User: The target is a Nudix hydrolase from an unclassified Roseibium.

Target sequence: MTIGARVIVLNDKGQVLLVRHSYLKGWYLPGGGIDPGETAGEAAAREVLEEAGVRATEPPELLGLFLNKRGMGRDHVALYVLRDWEPTDVYLLPNREILEADFFDHGQLPEDVTDATRARLDEFSKGKLPTSSYW

Starting binder: SKYEEWEALMKTEEEREDFARFVREPALLGGMSPEEFLDQFAGPEEVLEAFEAWLRRKRRRRAQ

In silico complex, binder last:
Amino acid sequence: MTIGARVIVLNDKGQVLLVRHSYLKGWYLPGGGIDPGETAGEAAAREVLEEAGVRATEPPELLGLFLNKRGMGRDHVALYVLRDWEPTDVYLLPNREILEADFFDHGQLPEDVTDATRARLDEFSKGKLPTSSYW
Amino acid sequence: SKYEEWEALMKTEEEREDFARFVREPALLGGMSPEEFLDQFAGPEEVLEAFEAWLRRKRRRRAQ
């Protein structure tokens, strides 16, 4: 069983960062697996830096743990928010893993986000995101 | 299942562990099962191409 980190990165306009992975169809929150020897929060910061050139200037804040019931039924998403960050020299530039990265208004998310992503972002924007639920 | 068929083709424990991560990590990212993730690919060649790309990224990260 595993846990993966996902990060709501907010800019000054309150828009959310989404990415297109080379190996997944659609737009997703940046994130990934936790490597040996790091915390979920460290993985969250590392993933946004690697995927979008976003360098956290404060640790990402844990919002909740969400069960993915699909597959083995034990895998969890650790969802974080990051408000304090700075761009790097590769900010939002494509790379071999990430084909596109951009900020979106909560009310105008791309059509090809998953229902889970859309629901969590809607709950977050309304101050109704639970700390323990389903992804 | 497609996942079990792929796993059976792996020749080493390291290959099986890497393939398991390649499938489970993106599947979790997308809120889907391993089977649903693999169904997004047009066929076996696309799966292999994606897996090889994933492996190169992970090895580059370990080397740093």

The structures and binding effects here all come from calculation, not experiment. What does R24E+E36L do to the binder?

Expert: It is predicted to be harmful. It reverses a charge in helix 2 and removes one in helix 3, but neither this variant nor the start has a reliable pose, so contacts cannot say why.

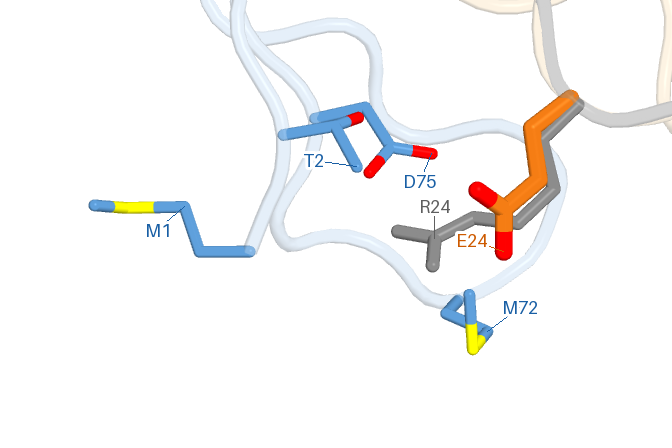
R24E near target Met1, Thr2, Met72 and Asp75, with the old side chain gray, the new one orange and target residues blue. Throughout, dashed lines are the polar contacts of just the one model drawn; some don't hold up in repeat predictions, and the text doesn't count them.

User: What about R57N?

Expert: This is predicted to be harmless but no help. Helix 4 trades a long cation for a short, neutral amide, and the binder's placement stays uncertain.

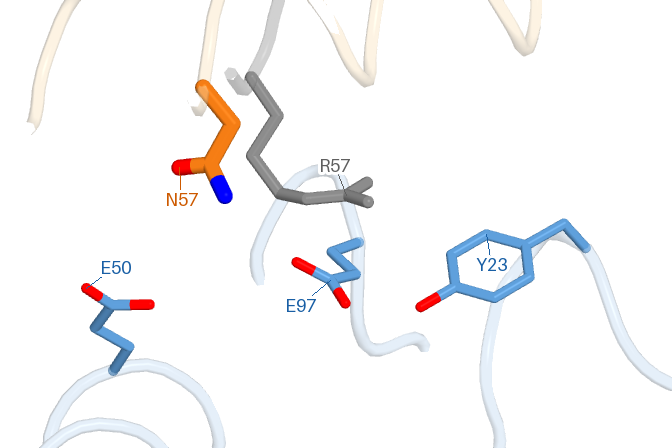
R57N with target Tyr23, Glu50 and Glu97.

User: And its neighbor, R56L?

Expert: The predicted effect is neutral too. A hydrophobic side chain here in helix 4 yields no dependable pose, so the start remains the best design so far.

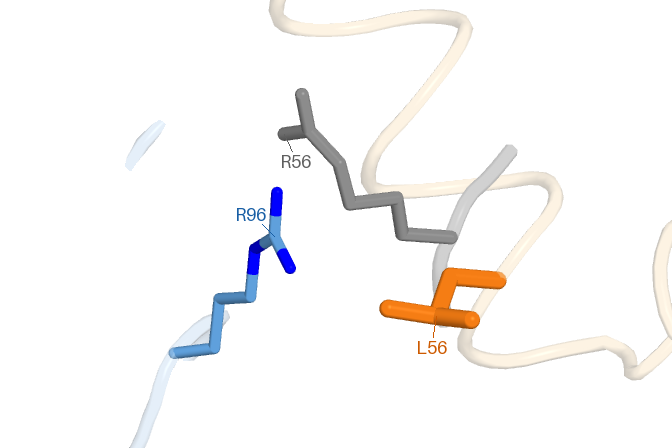
R56L with target Arg96.

User: How does E36K+Q40L fare?

Expert: The pair is predicted to be harmful. Helix 3 has an acid turned into a base and an amide into a hydrocarbon, but without a trustworthy pose neither can be blamed.

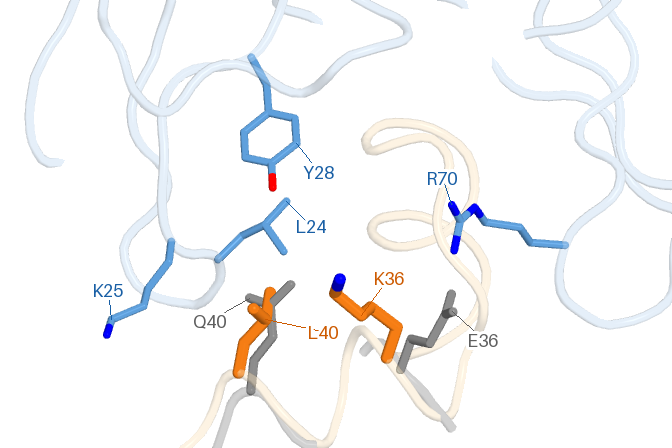
E36K+Q40L with target Leu24, Lys25, Tyr28 and Arg70.

User: What does P26K do?

Expert: It is predicted to be helpful, and is carried forward. The binder now takes a defined pose, with its Lys26 hydrogen bonding to and resting against target Tyr23. Proline lacks a backbone NH and can distort helices, so removing it may also steady helix 2.

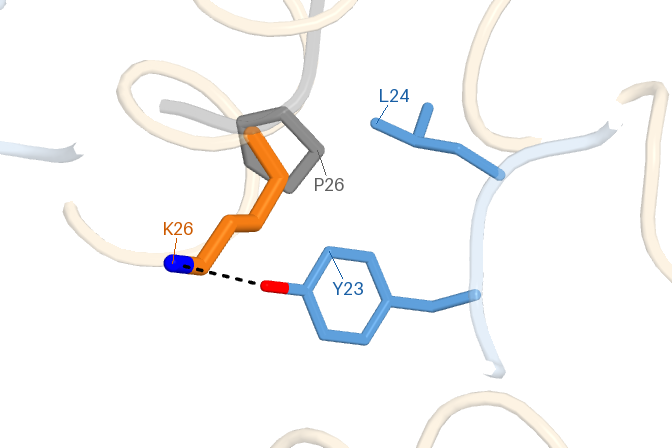
P26K with target Tyr23 and Leu24.

User: Building on that, A53I+R57K?

Expert: This step is predicted to be helpful, and both helix 4 replacements stay. Binder Ala53 has no lasting contact, whereas the larger Ile53 reaches target Arg96. Binder Lys57 keeps arginine's salt bridges to target Glu50 and Glu97 without its closeness to the like-charged target Arg46. Binder Lys26 also pairs with target Glu97. Better packing or less repulsion could account for the gain.

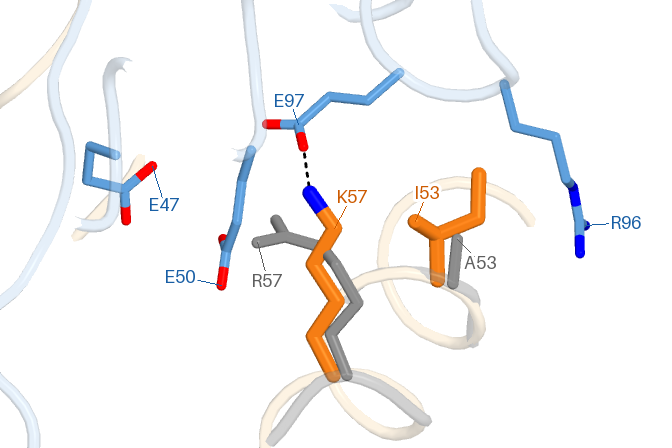
A53I+R57K with target Glu47, Glu50, Arg96 and Glu97.

User: What happens with L28V?

Expert: It is predicted to be harmless, but is not kept. In helix 2, the shorter valine still touches target Asn68, Asp75 and His76, while losing leucine's packing on target Ile3 and backbone hydrogen bond to target Arg6. Binder Leu29 moves toward target Gly4 and Gly32, which may compensate.

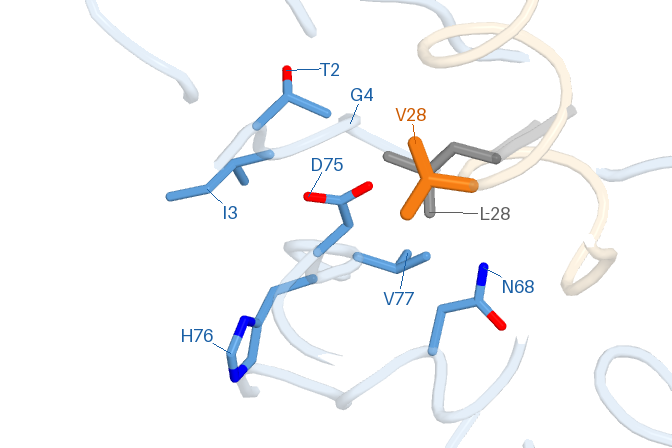
L28V with target Ile3, Asn68, Asp75 and His76.

User: And A50F?

Expert: Predicted binding is about unchanged, so alanine stays. Binder Ala50 in helix 4 already meets target Tyr23, and phenylalanine adds target Ser22. There seems to be room for a ring but little reward.

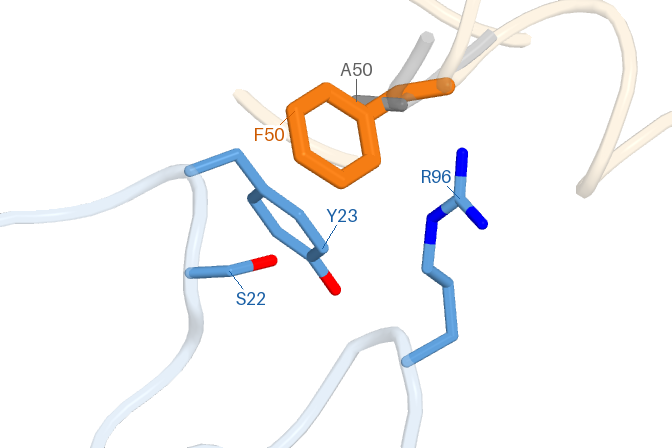
A50F with target Ser22, Tyr23 and Arg96.

User: What about E25Q+S33R?

Expert: Together they are predicted to be harmful. Binder Gln25 in helix 2 keeps glutamate's packing on target Gly33 and adds hydrogen bonds to that residue's backbone and to target Thr2. In the following loop, binder Ser33 lies against target Arg70, so arginine there puts like charges together. Binder Lys58 also loses its salt bridge to target Asp35. Repulsion is a plausible cause, though the replacements are not separated.

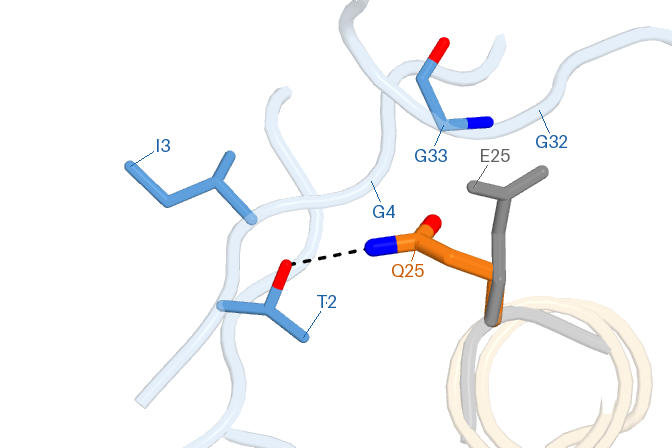
E25Q with target Thr2, Gly32 and Gly33.

User: How does F37I+Q40N do?

Expert: This helix 3 pair is predicted to be helpful and joins the best design so far. Binder Ile37 keeps phenylalanine's contact with target Leu24 but leaves target Tyr23. Where binder Gln40 hydrogen bonds to the backbone of target Lys25, Asn40 pairs with it backbone to backbone. Binder Ala42 pairs likewise with target Tyr23, and binder Phe22 and Phe41 settle against target Tyr23 and Leu24, respectively. The smaller side chains may let this target loop lie closer, outweighing losses such as binder Lys26's salt bridge.

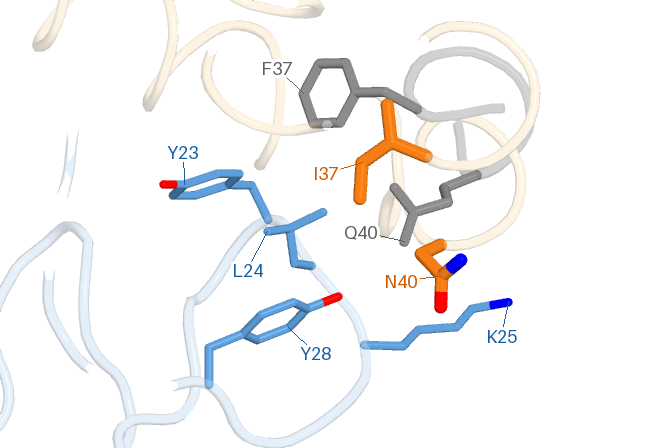
F37I+Q40N with target Tyr23, Leu24, Lys25 and Tyr28.

User: What comes of L29E+G30Y?

Expert: It is predicted to be very harmful. In helix 2, binder Glu29 gives up leucine's packing on target Arg6 for a backbone hydrogen bond to it and contact with target Gly32 and Gly33. Binder Gly30 only grazes target Tyr28, Thr114 and Trp135, whereas Tyr30 presses against target Arg6, His21, Leu24 and Tyr28 and hydrogen bonds to target His21 and Tyr23. Binder Arg24 loses its salt bridge to target Asp75. Crowding, or a charge replacing a hydrophobic anchor, may outweigh the new contacts.

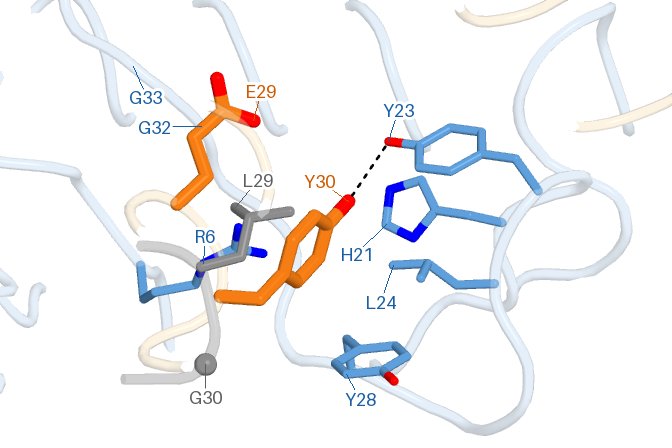
L29E+G30Y with target Arg6, His21, Tyr23, Leu24 and Tyr28, the old binder laid onto the new pose.

User: And L28K+A50L?

Expert: The prediction is strongly harmful, and the pose shifts. Binder Lys28 hydrogen bonds to target Thr2 and still touches target Asp75, but loses leucine's packing on target Ile3 and Asn68. Binder Leu50 reaches beyond target Tyr23 to Arg96 and Glu97, while binder Arg24 lets go of target Met72 and Asp75. Since position 50 tolerates phenylalanine, the charge at 28 is the likelier cause, though it is not tried alone.

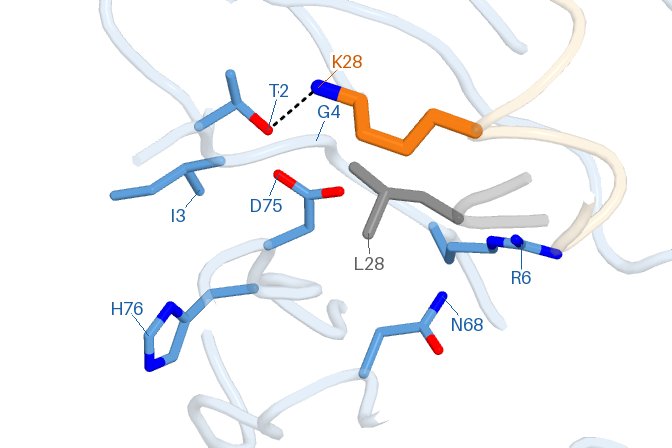
L28K with target Thr2, Ile3, Asn68 and Asp75.

User: What about E25Q+G30V?

Expert: This step is predicted to be harmful. Binder Gln25 only brushes target Gly33, losing glutamate's packing and hydrogen bond there. Binder Val30 leans on target Tyr28, while binder Leu29 comes off target Arg6. Valine's branching may fit helix 2 poorly here, but E25Q could be responsible too.

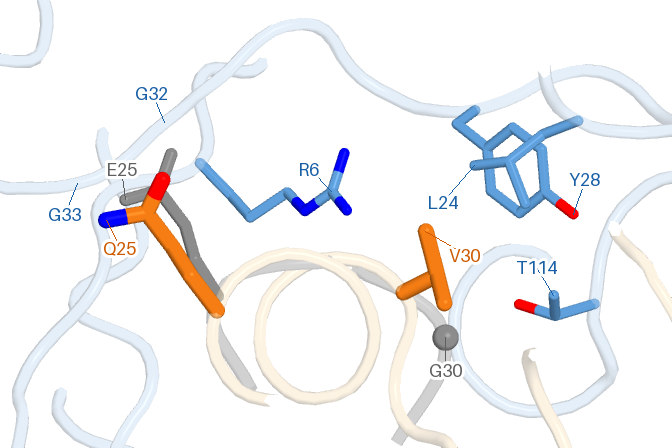
E25Q+G30V with target Arg6, Tyr28 and Gly33.

User: And G30A+A42K?

Expert: The pair is predicted to be helpful and is kept. Binder Ala30, like glycine, hardly touches the target, but may stabilize helix 2, and neighboring Leu29 gains packing on target Gly4 and a backbone hydrogen bond to target Trp135. In the loop after helix 3, binder Lys42 retains alanine's backbone pairing with target Tyr23, lies along target Ser22 to Lys25 and hydrogen bonds to the backbone of target His21, despite nearing the positive target Arg20. Either replacement could supply the gain.

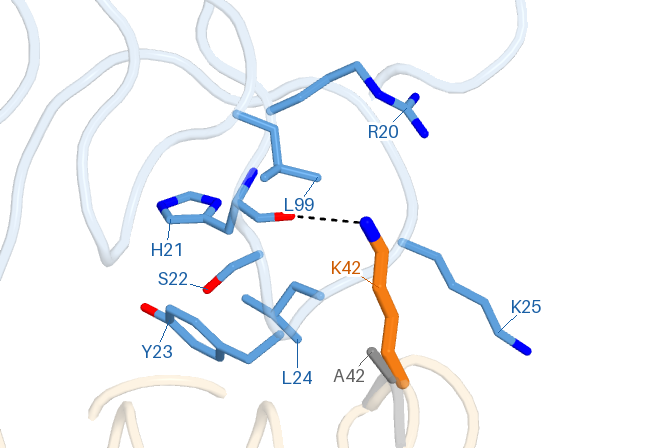
A42K with target Arg20, His21, Ser22, Tyr23, Leu24 and Lys25.

User: What does E49T do?

Expert: It is predicted to be helpful, so it enters the best design so far. Binder Glu49 in helix 4 forms a salt bridge with target Arg96, which threonine scarcely reaches. Elsewhere, binder Arg24 gains packing on target Thr2 and Asp75, and binder Asn40 adds a hydrogen bond to the backbone of target Lys25, while other packing is lost. The local contacts do not explain the improvement.

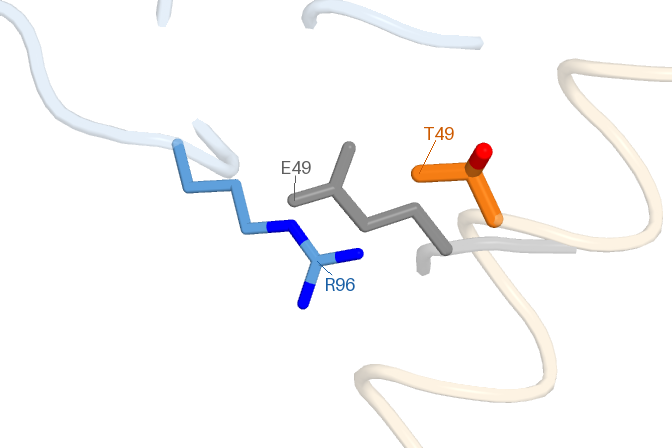
E49T with target Arg96.

User: How about T12S+K42L?

Expert: It is predicted to be harmless, without a gain, and is not kept. Binder loop position 12 has no steady target contact either way. Binder Leu42 loses lysine's hydrogen bonds to the backbone of target His21 and Ser22, but avoids target Arg20's charge and keeps both packing and backbone pairing with target Tyr23. These effects may cancel.

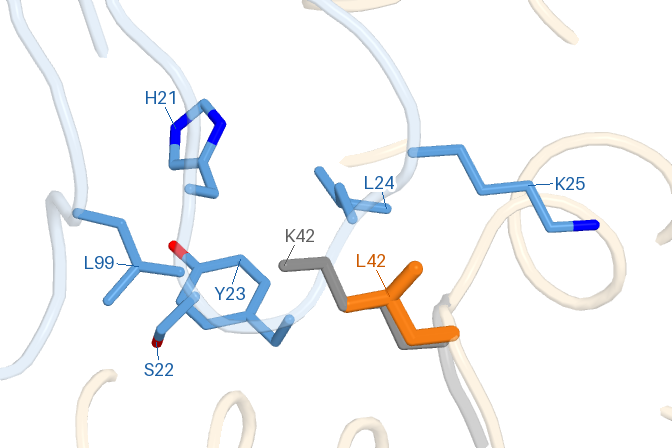
K42L with target His21, Ser22, Tyr23, Leu24 and Lys25.

User: And W6F+K42L?

Expert: Again the predicted effect is neutral, and neither is adopted. Neither ring at binder position 6, in helix 1, holds a target contact, and binder Leu42 behaves as before. This suggests that position 42 does not need a charge.

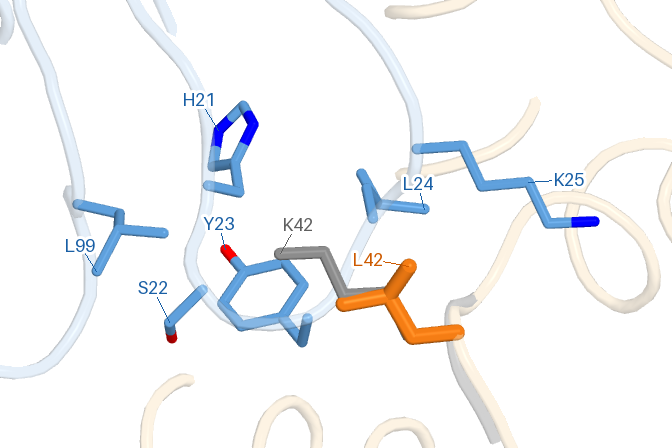
K42L, from W6F+K42L, with target His21, Ser22, Tyr23, Leu24 and Lys25.

User: What does K57F do?

Expert: It is predicted to be severely harmful. Binder Lys57 bridges target Glu50 and Glu97, whereas phenylalanine finds no stable contact, and binder Leu29 also loses target Gly4 and Trp135. This acidic patch appears to need a cation once the binder is seated. The neutral R57N result comes from a design with no reliable pose, which may have had no such bridges to lose.

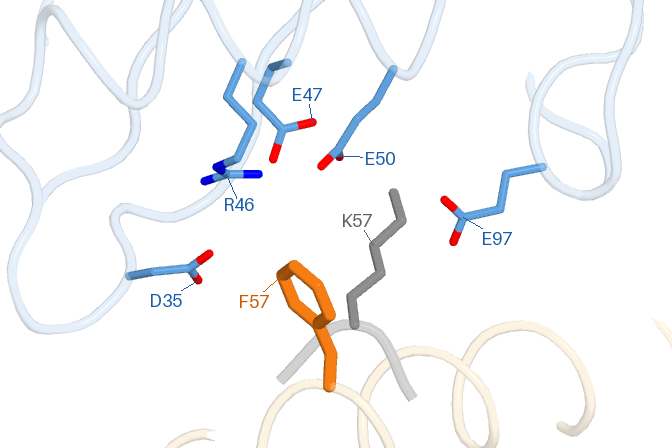
K57F with target Asp35, Arg46, Glu47, Glu50 and Glu97.

User: Which design is best overall, and what does this target want?

Expert: The best carries P26K+G30A+F37I+Q40N+A42K+E49T+A53I+R57K. It is predicted to bind far better than the start, with a confidently modelled interface.

Final binder: SKYEEWEALMKTEEEREDFARFVREKALLAGMSPEEILDNFKGPEEVLTAFEIWLRKKRRRRAQ

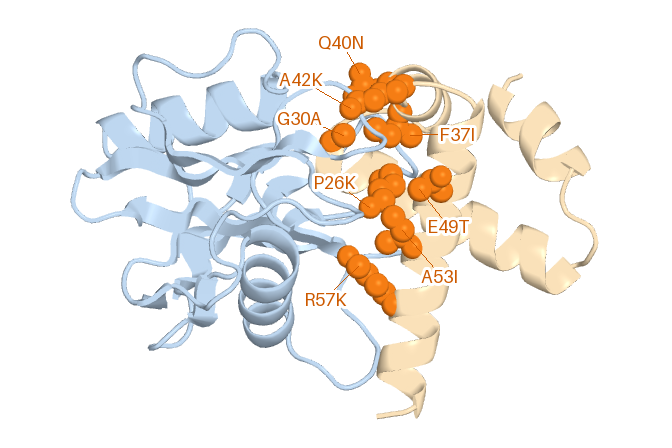
The whole final complex, with the target pale blue, the binder pale orange and side chains that differ from the start as orange spheres.

On helix 2, the predictions favor hydrophobic side chains at binder position 28, leucine or valine by target Asp75 and His76, and at 29, leucine against target Gly4, Arg6 and Gly32. They favor a small residue at 30 and lysine over proline at 26, beside target Tyr23. Binder Arg24 pairs with target Asp75, and binder Glu36 with target Arg70.

Along the target loop from Tyr23 to Lys25, they favor backbone pairing through binder Asn40 and position 42, where lysine or leucine serves, with hydrophobic packing from binder Ile37 and Phe41.

On helix 4, the clearest preference is a positive charge at binder position 57, facing target Glu50 and Glu97. Binder Ile53 packs on target Tyr23, Arg96 and Glu97, and binder Arg61 pairs with target Asp35 and Glu50. Threonine is favored over glutamate at 49, despite the lost salt bridge.

The predictions argue most directly against swapping binder Lys57 for an aromatic ring. More tentatively, since the evidence comes from paired replacements, they disfavor charges at binder positions 28 and 29, bulk at 30, glutamine at 25 and a cation at 33 next to target Arg70.